A lone tryptophan sits in a loop at our site on a bacterial GNAT family protein, in a neighbourhood rich in arginine.

The target: MKHEIVLTRGDLTLRPLAPDDGPALRELVDAAMWAGNSAPLPVDGAAMSAHLAELIEREGTFAFAVEQGGELVGRTSLYDLVPGLRVEVGHTVYARRVWGTSVNPGCKLLLFGHAFEEWALERVALRCDHRNARSHAAIARLGATFEGTLRRFRPAADGTIADVDYFSVVREEWPAVRAGLEARLAA

The starting minibinder: DDEFYEDFDELLKIYMEDPEEFIEKSKEFLEKHGKLELYEENGPFKEPVEFMKAFEDKYGIKLDY

The two are predicted to dock like this:
């Protein structure tokens, strides 16, 4: 859905995703990075713009372009919002050059802060393809609680039907999760 | 370094399949990549979260996204 949310920390900005981000985003990703998506990797920038337009129009979805120092480095979303109750964080991909930097923990700090502090939600969920051990470990490291593996839960980009690992952070856990993220960002 | 991160992804898969194997395999990973000093200072590592924290604190290299 269209939204006007802008979140900032230092040189990191999450701004509304736009279809015109498609060509730049397509240059940042490959098939391996796209594996967590349900649909195949868009073949070029125009196809990526069409994919982004579809994503942006989804009800309950707040899609963000991720910028560092004004340069597009990825995307992420708050999606499946149930007002006053819960939201999911996902649709996430980052340029390889920012892996292991402050970008991901910074994005999580901003998104969780918005969900728990601005929207006063009870729960934020995250998920990953069960085959994606790196995402599983990264989510666990946030202090999120592993809830289980949903078997045969969704199509994967490679044409298989993926099992999905689900995690959550609940409202009472946010202060500790926030402190952990802030400590990582200060280091 | 694609090999480093591929090896780390494999180490994480080992934990998901057999957590007891992670202890020895994390030491082997550190040795392969010239980081055995971390094991000597902070090991053994029973699970990835403590490993990642110790590794990043010592070397400044981030292991997740």
């Amino acid at each position: 859905m269209k939204h006007e949310i802008v979140l900032t920390r230092g040189d990191l900005t999450l701004r509304p995703l736009a279809p015109d981000d498609g060509p730049a985003l397509r240059e940042l990703v490959d098939a391996a990075m796209w594996a967590g998506n349900s649909a195949p990797l868009p073949v070029d920038g125009a196809a990526m713009s069409a994919h982004l337009a579809e994503l942006i129009e989804r009800e309950g979805t707040f899609a963000f372009a991720v910028e560092q120092g004004g340069e597009l480095v990825g995307r992420t979303s708050l999606y499946d919002l149930v007002p006053g109750l819960r939201v999911e964080v996902g649709h996430t991909v980052y340029a390889r050059r920012v892996w292991g930097t402050s970008v991901n923990p910074g994005c999580k700090l901003l998104l969780f802060g918005h969900a728990f502090e601005e929207w006063a939600l009870e729960r934020v969920a995250l998920r990953c393809d069960h085959r994606n051990a790196r995402s599983h470990a990264a989510i666990a490291r946030l202090g999120a609680t592993f809830e289980g593996t949903l078997r045969r839960f969704r199509p994967a980009a490679d044409g298989t039907i993926a099992d999905v690992d689900y995690f959550s952070v609940v409202r009472e856990e946010w202060p500790a999760v926030r402190a952990g993220l802030e400590a990582r960002l200060a280091a | 370094d694609d090999e480093f991160y591929e090896d780390f992804d494999e180490l994480l898969k080992i934990y998901m399949e057999d957590p007891e194997e992670f202890i020895e395999k994390s030491k082997e990973f550190l040795e392969k990549h010239g980081k055995l000093e971390l094991y000597e200072e902070n090991g053994p590592f029973k699970e990835p979260v403590e490993f990642m924290k110790a590794f990043e604190d010592k070397y400044g290299i981030k292991l997740d996204y």

All structures and effects here come from comparing computer predictions, not from experiment. Each mutant makes substitutions in the best binder so far, the template. Our starting template has no reliably predicted binding mode.

## Positions 5 and 56

Lysine in place of Tyr5, with serine in place of Glu56, is expected to reduce affinity. Both make the binder's helices more positive, possibly a poor match for the target's arginines, but neither design docks convincingly.

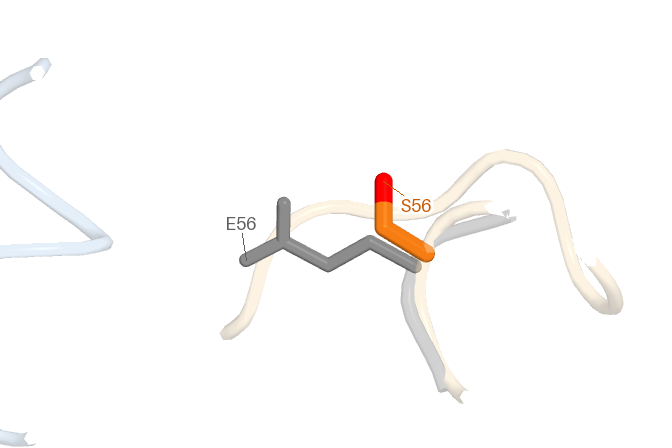
Serine in place of Glu56, old binder overlaid on the new pose, with old side chains gray, new ones orange and target residues blue, though none is near enough to draw here. Each close-up shows one of several predicted models, with close polar atoms joined by dashes; the description keeps to bonds found in a majority of the models.

## Positions 5 and 12

Phenylalanine in place of Tyr5 and valine in place of Leu12 are expected to reduce affinity. The first helix loses a hydroxyl and some bulk, and placement stays uncertain.

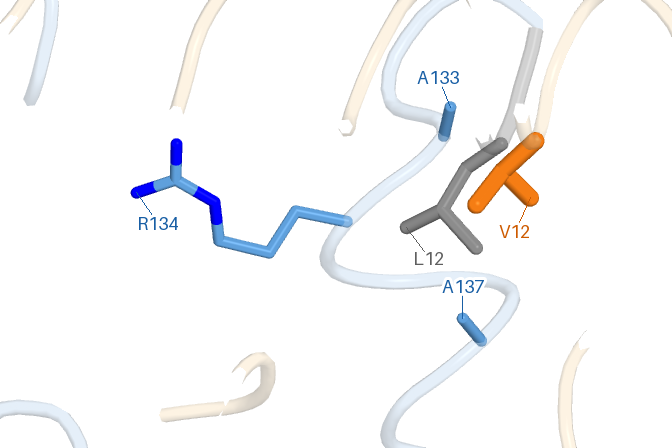
Valine in place of Leu12, with target Ala133, Arg134 and Ala137.

## Positions 16 and 49

With histidine in place of Met16 and tyrosine in place of Val49, we expect reduced affinity. Two helices acquire rings, yet no dependable interface emerges.

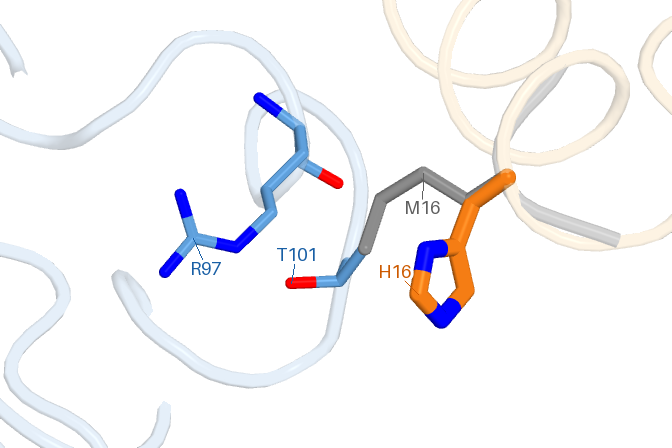
Histidine in place of Met16, old binder overlaid on the new pose, with target Arg97 and Thr101.

## Positions 12 and 64

Asparagine in place of Leu12, alongside alanine in place of Asp64, is expected to reduce affinity. A helix loses a hydrophobic group and the binder's tail loses a charge, but we have no trustworthy contacts to interpret.

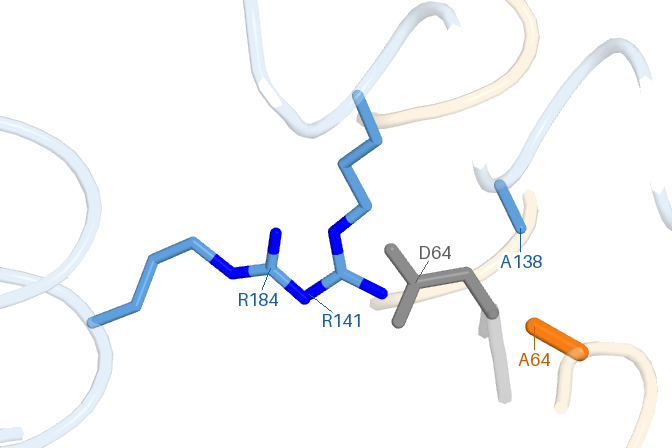
Alanine in place of Asp64, with target Ala138, Arg141 and Arg184.

## Positions 13 and 64

Take arginine in place of Lys13 and glutamate in place of Asp64: the expected effect is reduced affinity. Both preserve charge, and docking remains unresolved.

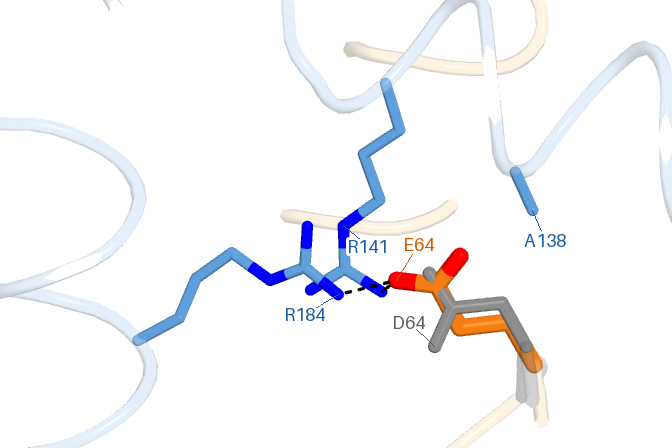
Glutamate in place of Asp64, with target Ala138, Arg141 and Arg184.

## Positions 9 and 65

Tryptophan in place of Asp9, with asparagine in place of Tyr65, is expected to reduce affinity. The first helix gains an aromatic and the tail loses one, without settling the binder.

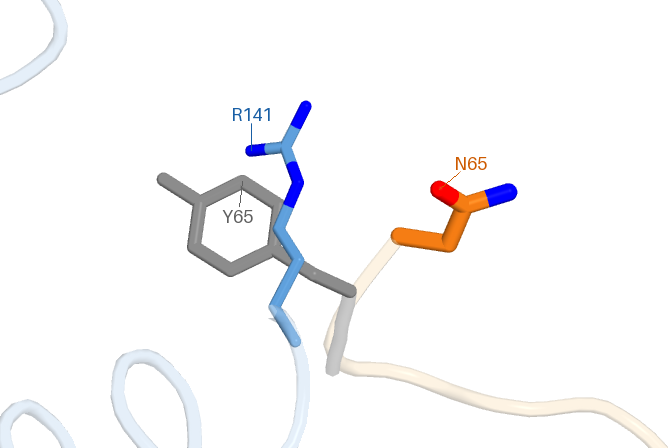
Asparagine in place of Tyr65, old binder overlaid on the new pose, with target Arg141.

## Positions 49 and 62

Tryptophan in place of Val49 and phenylalanine in place of Lys62 are expected to enhance affinity greatly. A credible complex now appears. Trp49, on the binder's fourth helix, rests against the target's Ala140 and Arg141. Phe62, in the tail, nestles among the target's Gly100, Thr101, Ser102, Pro105 and Arg184, where a neutral ring plausibly fits better than a positive lysine. This pair becomes our template.

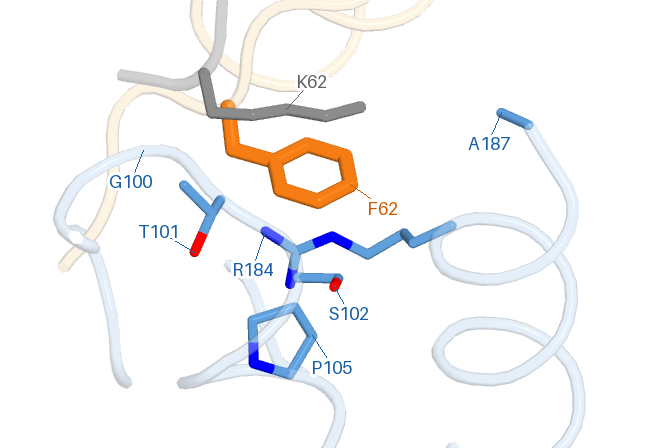
Phenylalanine in place of Lys62, with target Gly100, Thr101, Ser102, Pro105, Arg184 and Ala187.

## Positions 53 and 62

With methionine in place of Lys53 and asparagine in place of Phe62, we expect sharply reduced affinity. Methionine lies against the target's Arg141, as lysine does. Asparagine hydrogen-bonds to that arginine but keeps only Gly100 of the ring's partners. Elsewhere, the binder's Leu12 and Met52 lose packing while its Leu63 and Asp64 gain polar contacts, which apparently cannot compensate.

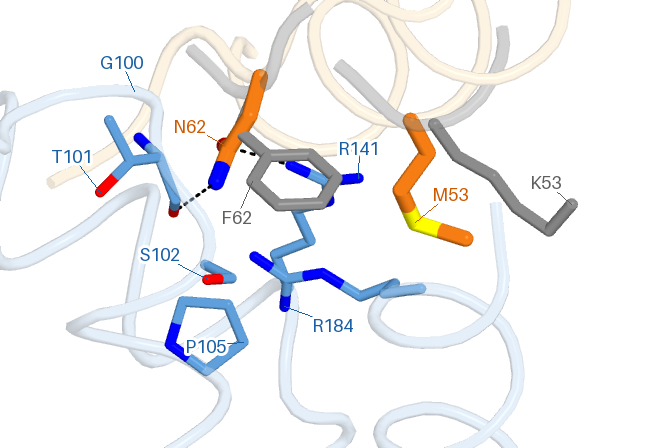
Asparagine in place of Phe62 and methionine in place of Lys53, with target Gly100, Thr101, Ser102, Pro105, Arg141 and Arg184.

## Positions 12 and 65

Isoleucine in place of Leu12, with aspartate in place of Tyr65, is expected to reduce affinity severely. In the template, Leu12 covers the target's Ala133, Arg134 and Ala137, while Tyr65 touches its Tyr94, Trp99, Asn104, Arg134 and Ser135 and hydrogen-bonds to Asn132. Aspartate probably cannot fill that space, and the mutant has no dependable placement.

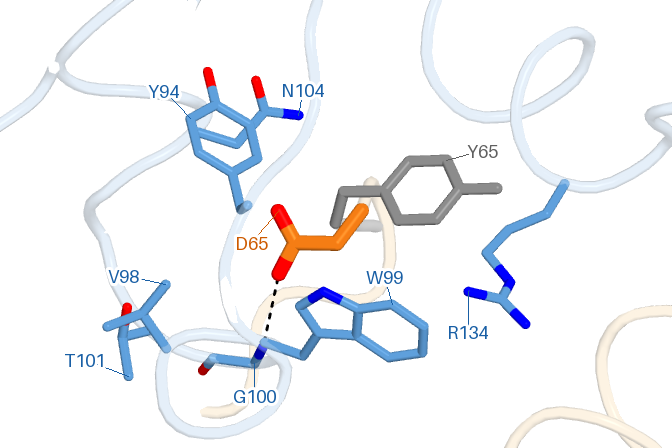
Aspartate in place of Tyr65, with target Tyr94, Val98, Trp99, Gly100, Thr101, Asn104 and Arg134.

## Positions 5 and 23

Phenylalanine in place of Tyr5, now with serine in place of Ile23, is expected to enhance affinity. Tyrosine only grazes the target's Arg134, whereas phenylalanine settles against it and Trp99. Position 23 makes no lasting contact either way. The binder's tail also adjusts: Phe62 takes over a backbone hydrogen bond to target Gly100 from Asp64, whose backbone now bonds to target Asn104. The same ring fared worse earlier, so its partner substitution or the docked template may matter. We keep both substitutions.

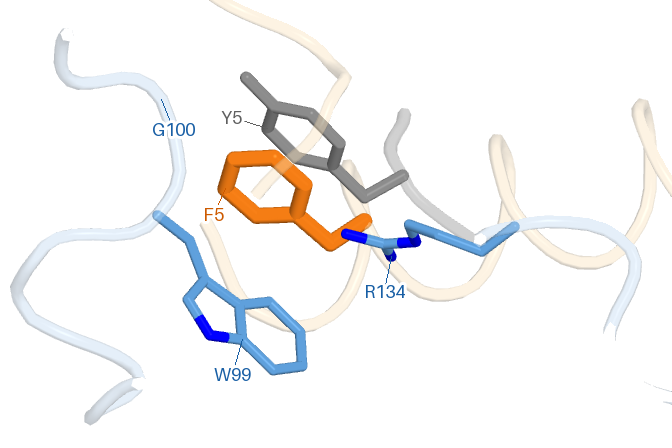
Phenylalanine in place of Tyr5, with target Trp99, Gly100 and Arg134.

## Positions 2 and 52

For glutamate in place of Asp2 and glutamate in place of Met52, the expectation is greatly reduced affinity. Asp2 only brushes the target's Arg96, but Met52 lies across its Ala137 and Arg141. Burying a charge there may be why the docking becomes unreliable.

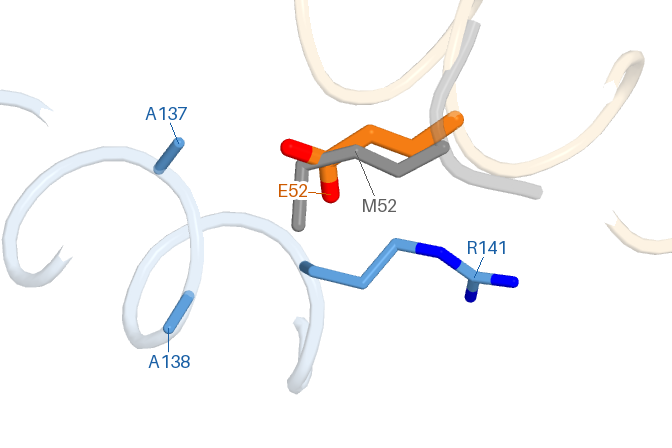
Glutamate in place of Met52, with target Ala137, Ala138 and Arg141.

## Positions 53 and 63

Glutamate in place of Lys53, with isoleucine in place of Leu63, is expected to reduce affinity markedly. Lysine leans on the target's Arg141, while glutamate hardly reaches it despite the opposite charge. Position 63 skims target Arg134 either way, and the binder's Asp64 loses its backbone bond to Asn104. These modest differences don't fully explain so large an effect.

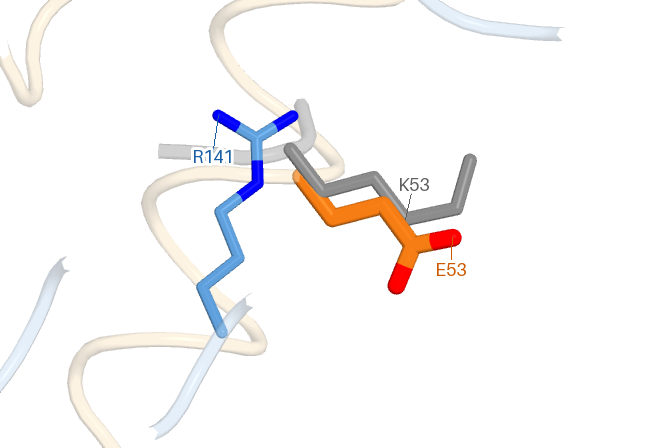
Glutamate in place of Lys53, with target Arg141.

## Positions 56 and 64

With lysine in place of Glu56 and phenylalanine in place of Asp64, we expect heavily reduced affinity. In the template, Glu56 forms salt bridges with the target's Arg141 and Arg184, and Asp64 also pairs with Arg184. Reversing one charge and removing the other likely explains why no convincing complex remains.

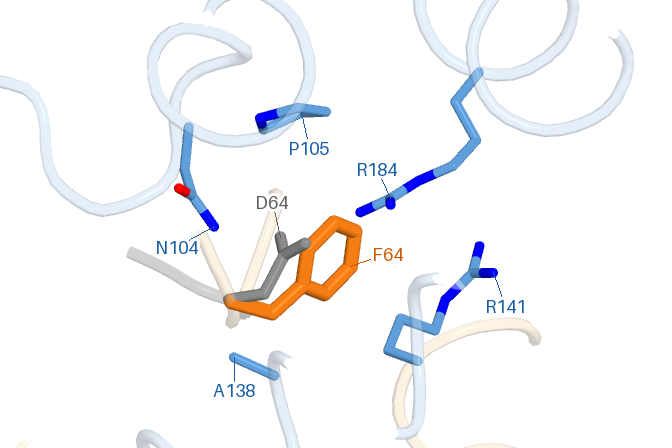
Phenylalanine in place of Asp64, overlaid on the template's pose, with target Asn104, Pro105, Ala138, Arg141 and Arg184.

## Positions 12 and 49

Alanine in place of Leu12 and valine in place of Trp49 are expected to enhance affinity. Alanine retains the target's Ala133 and Arg134 but releases Ala137. Valine still meets target Ala140 and Arg141, so the tryptophan looks dispensable. Smaller side chains may let the helices seat better: the binder's Phe8 now reaches Arg134, its Pro48 reaches Ala137, and its Asp2 forms a salt bridge with Arg96. Both substitutions enter the template.

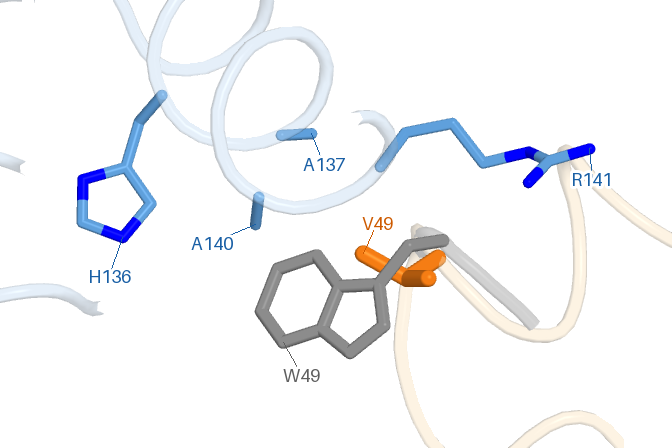
Valine in place of Trp49, with target His136, Ala137, Ala140 and Arg141.

## Positions 16 and 57

Glutamine in place of Met16, with alanine in place of Asp57, is expected to enhance affinity. Methionine touches the target's Ala133 and His136. Glutamine keeps Ala133, and its amide hydrogen-bonds to the backbone of target His130, a plausible source of the gain. Position 57 has no persistent contact before or after. We adopt both.

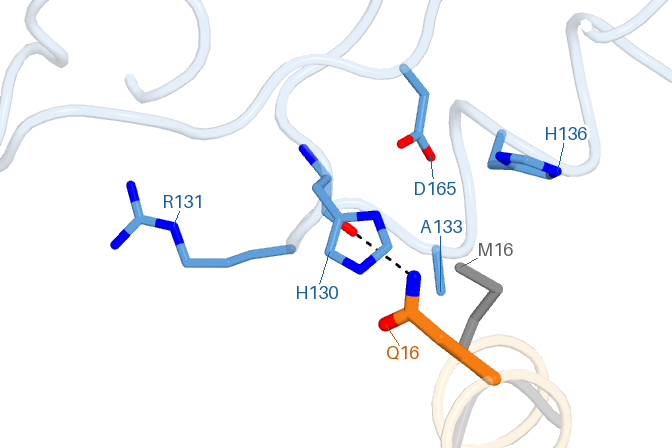
Glutamine in place of Met16, with target His130, Arg131, Ala133, His136 and Asp165.

## What the target wants

That last mutant is the best overall, with a confidently modelled interface and far higher expected affinity than the start: DDEFFEDFDELAKIYQEDPEEFSEKSKEFLEKHGKLELYEENGPFKEPVEFMKAFEAKYGIFLDY

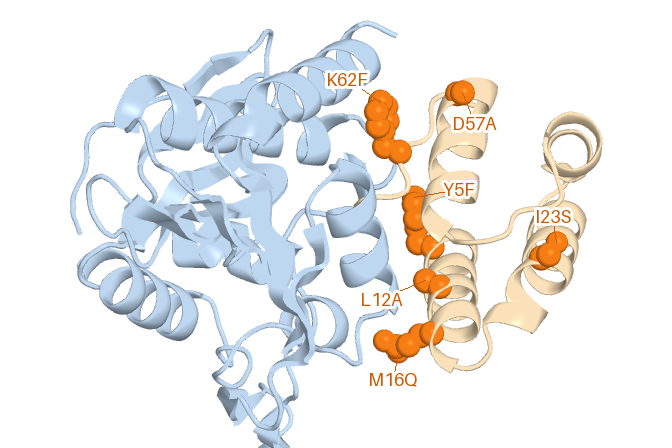
The final complex, target pale blue and binder pale orange, with side chains that differ from the start as orange spheres.

The predictions favor aromatic rings around the target's tryptophan loop: binder Phe62 by Gly100 and Pro105, and Phe5 and Tyr65 against Trp99. They favor acids at binder positions 2, 9, 56 and 64, facing the target's Arg96, Arg134, Arg141 and Arg184. Along the target helix from Ala133 to Arg141, they favor compact Ala12 and Val49, hydrophobic Met52 and the long chain of Lys53, with Gln16 bonding to the nearby backbone.

They disfavor small polar residues at 62 or 65, losing the acids at 56 and 64, and adding acids at 52 or 53, even with an arginine close by. Since every mutant carries two substitutions, each of these preferences remains an inference.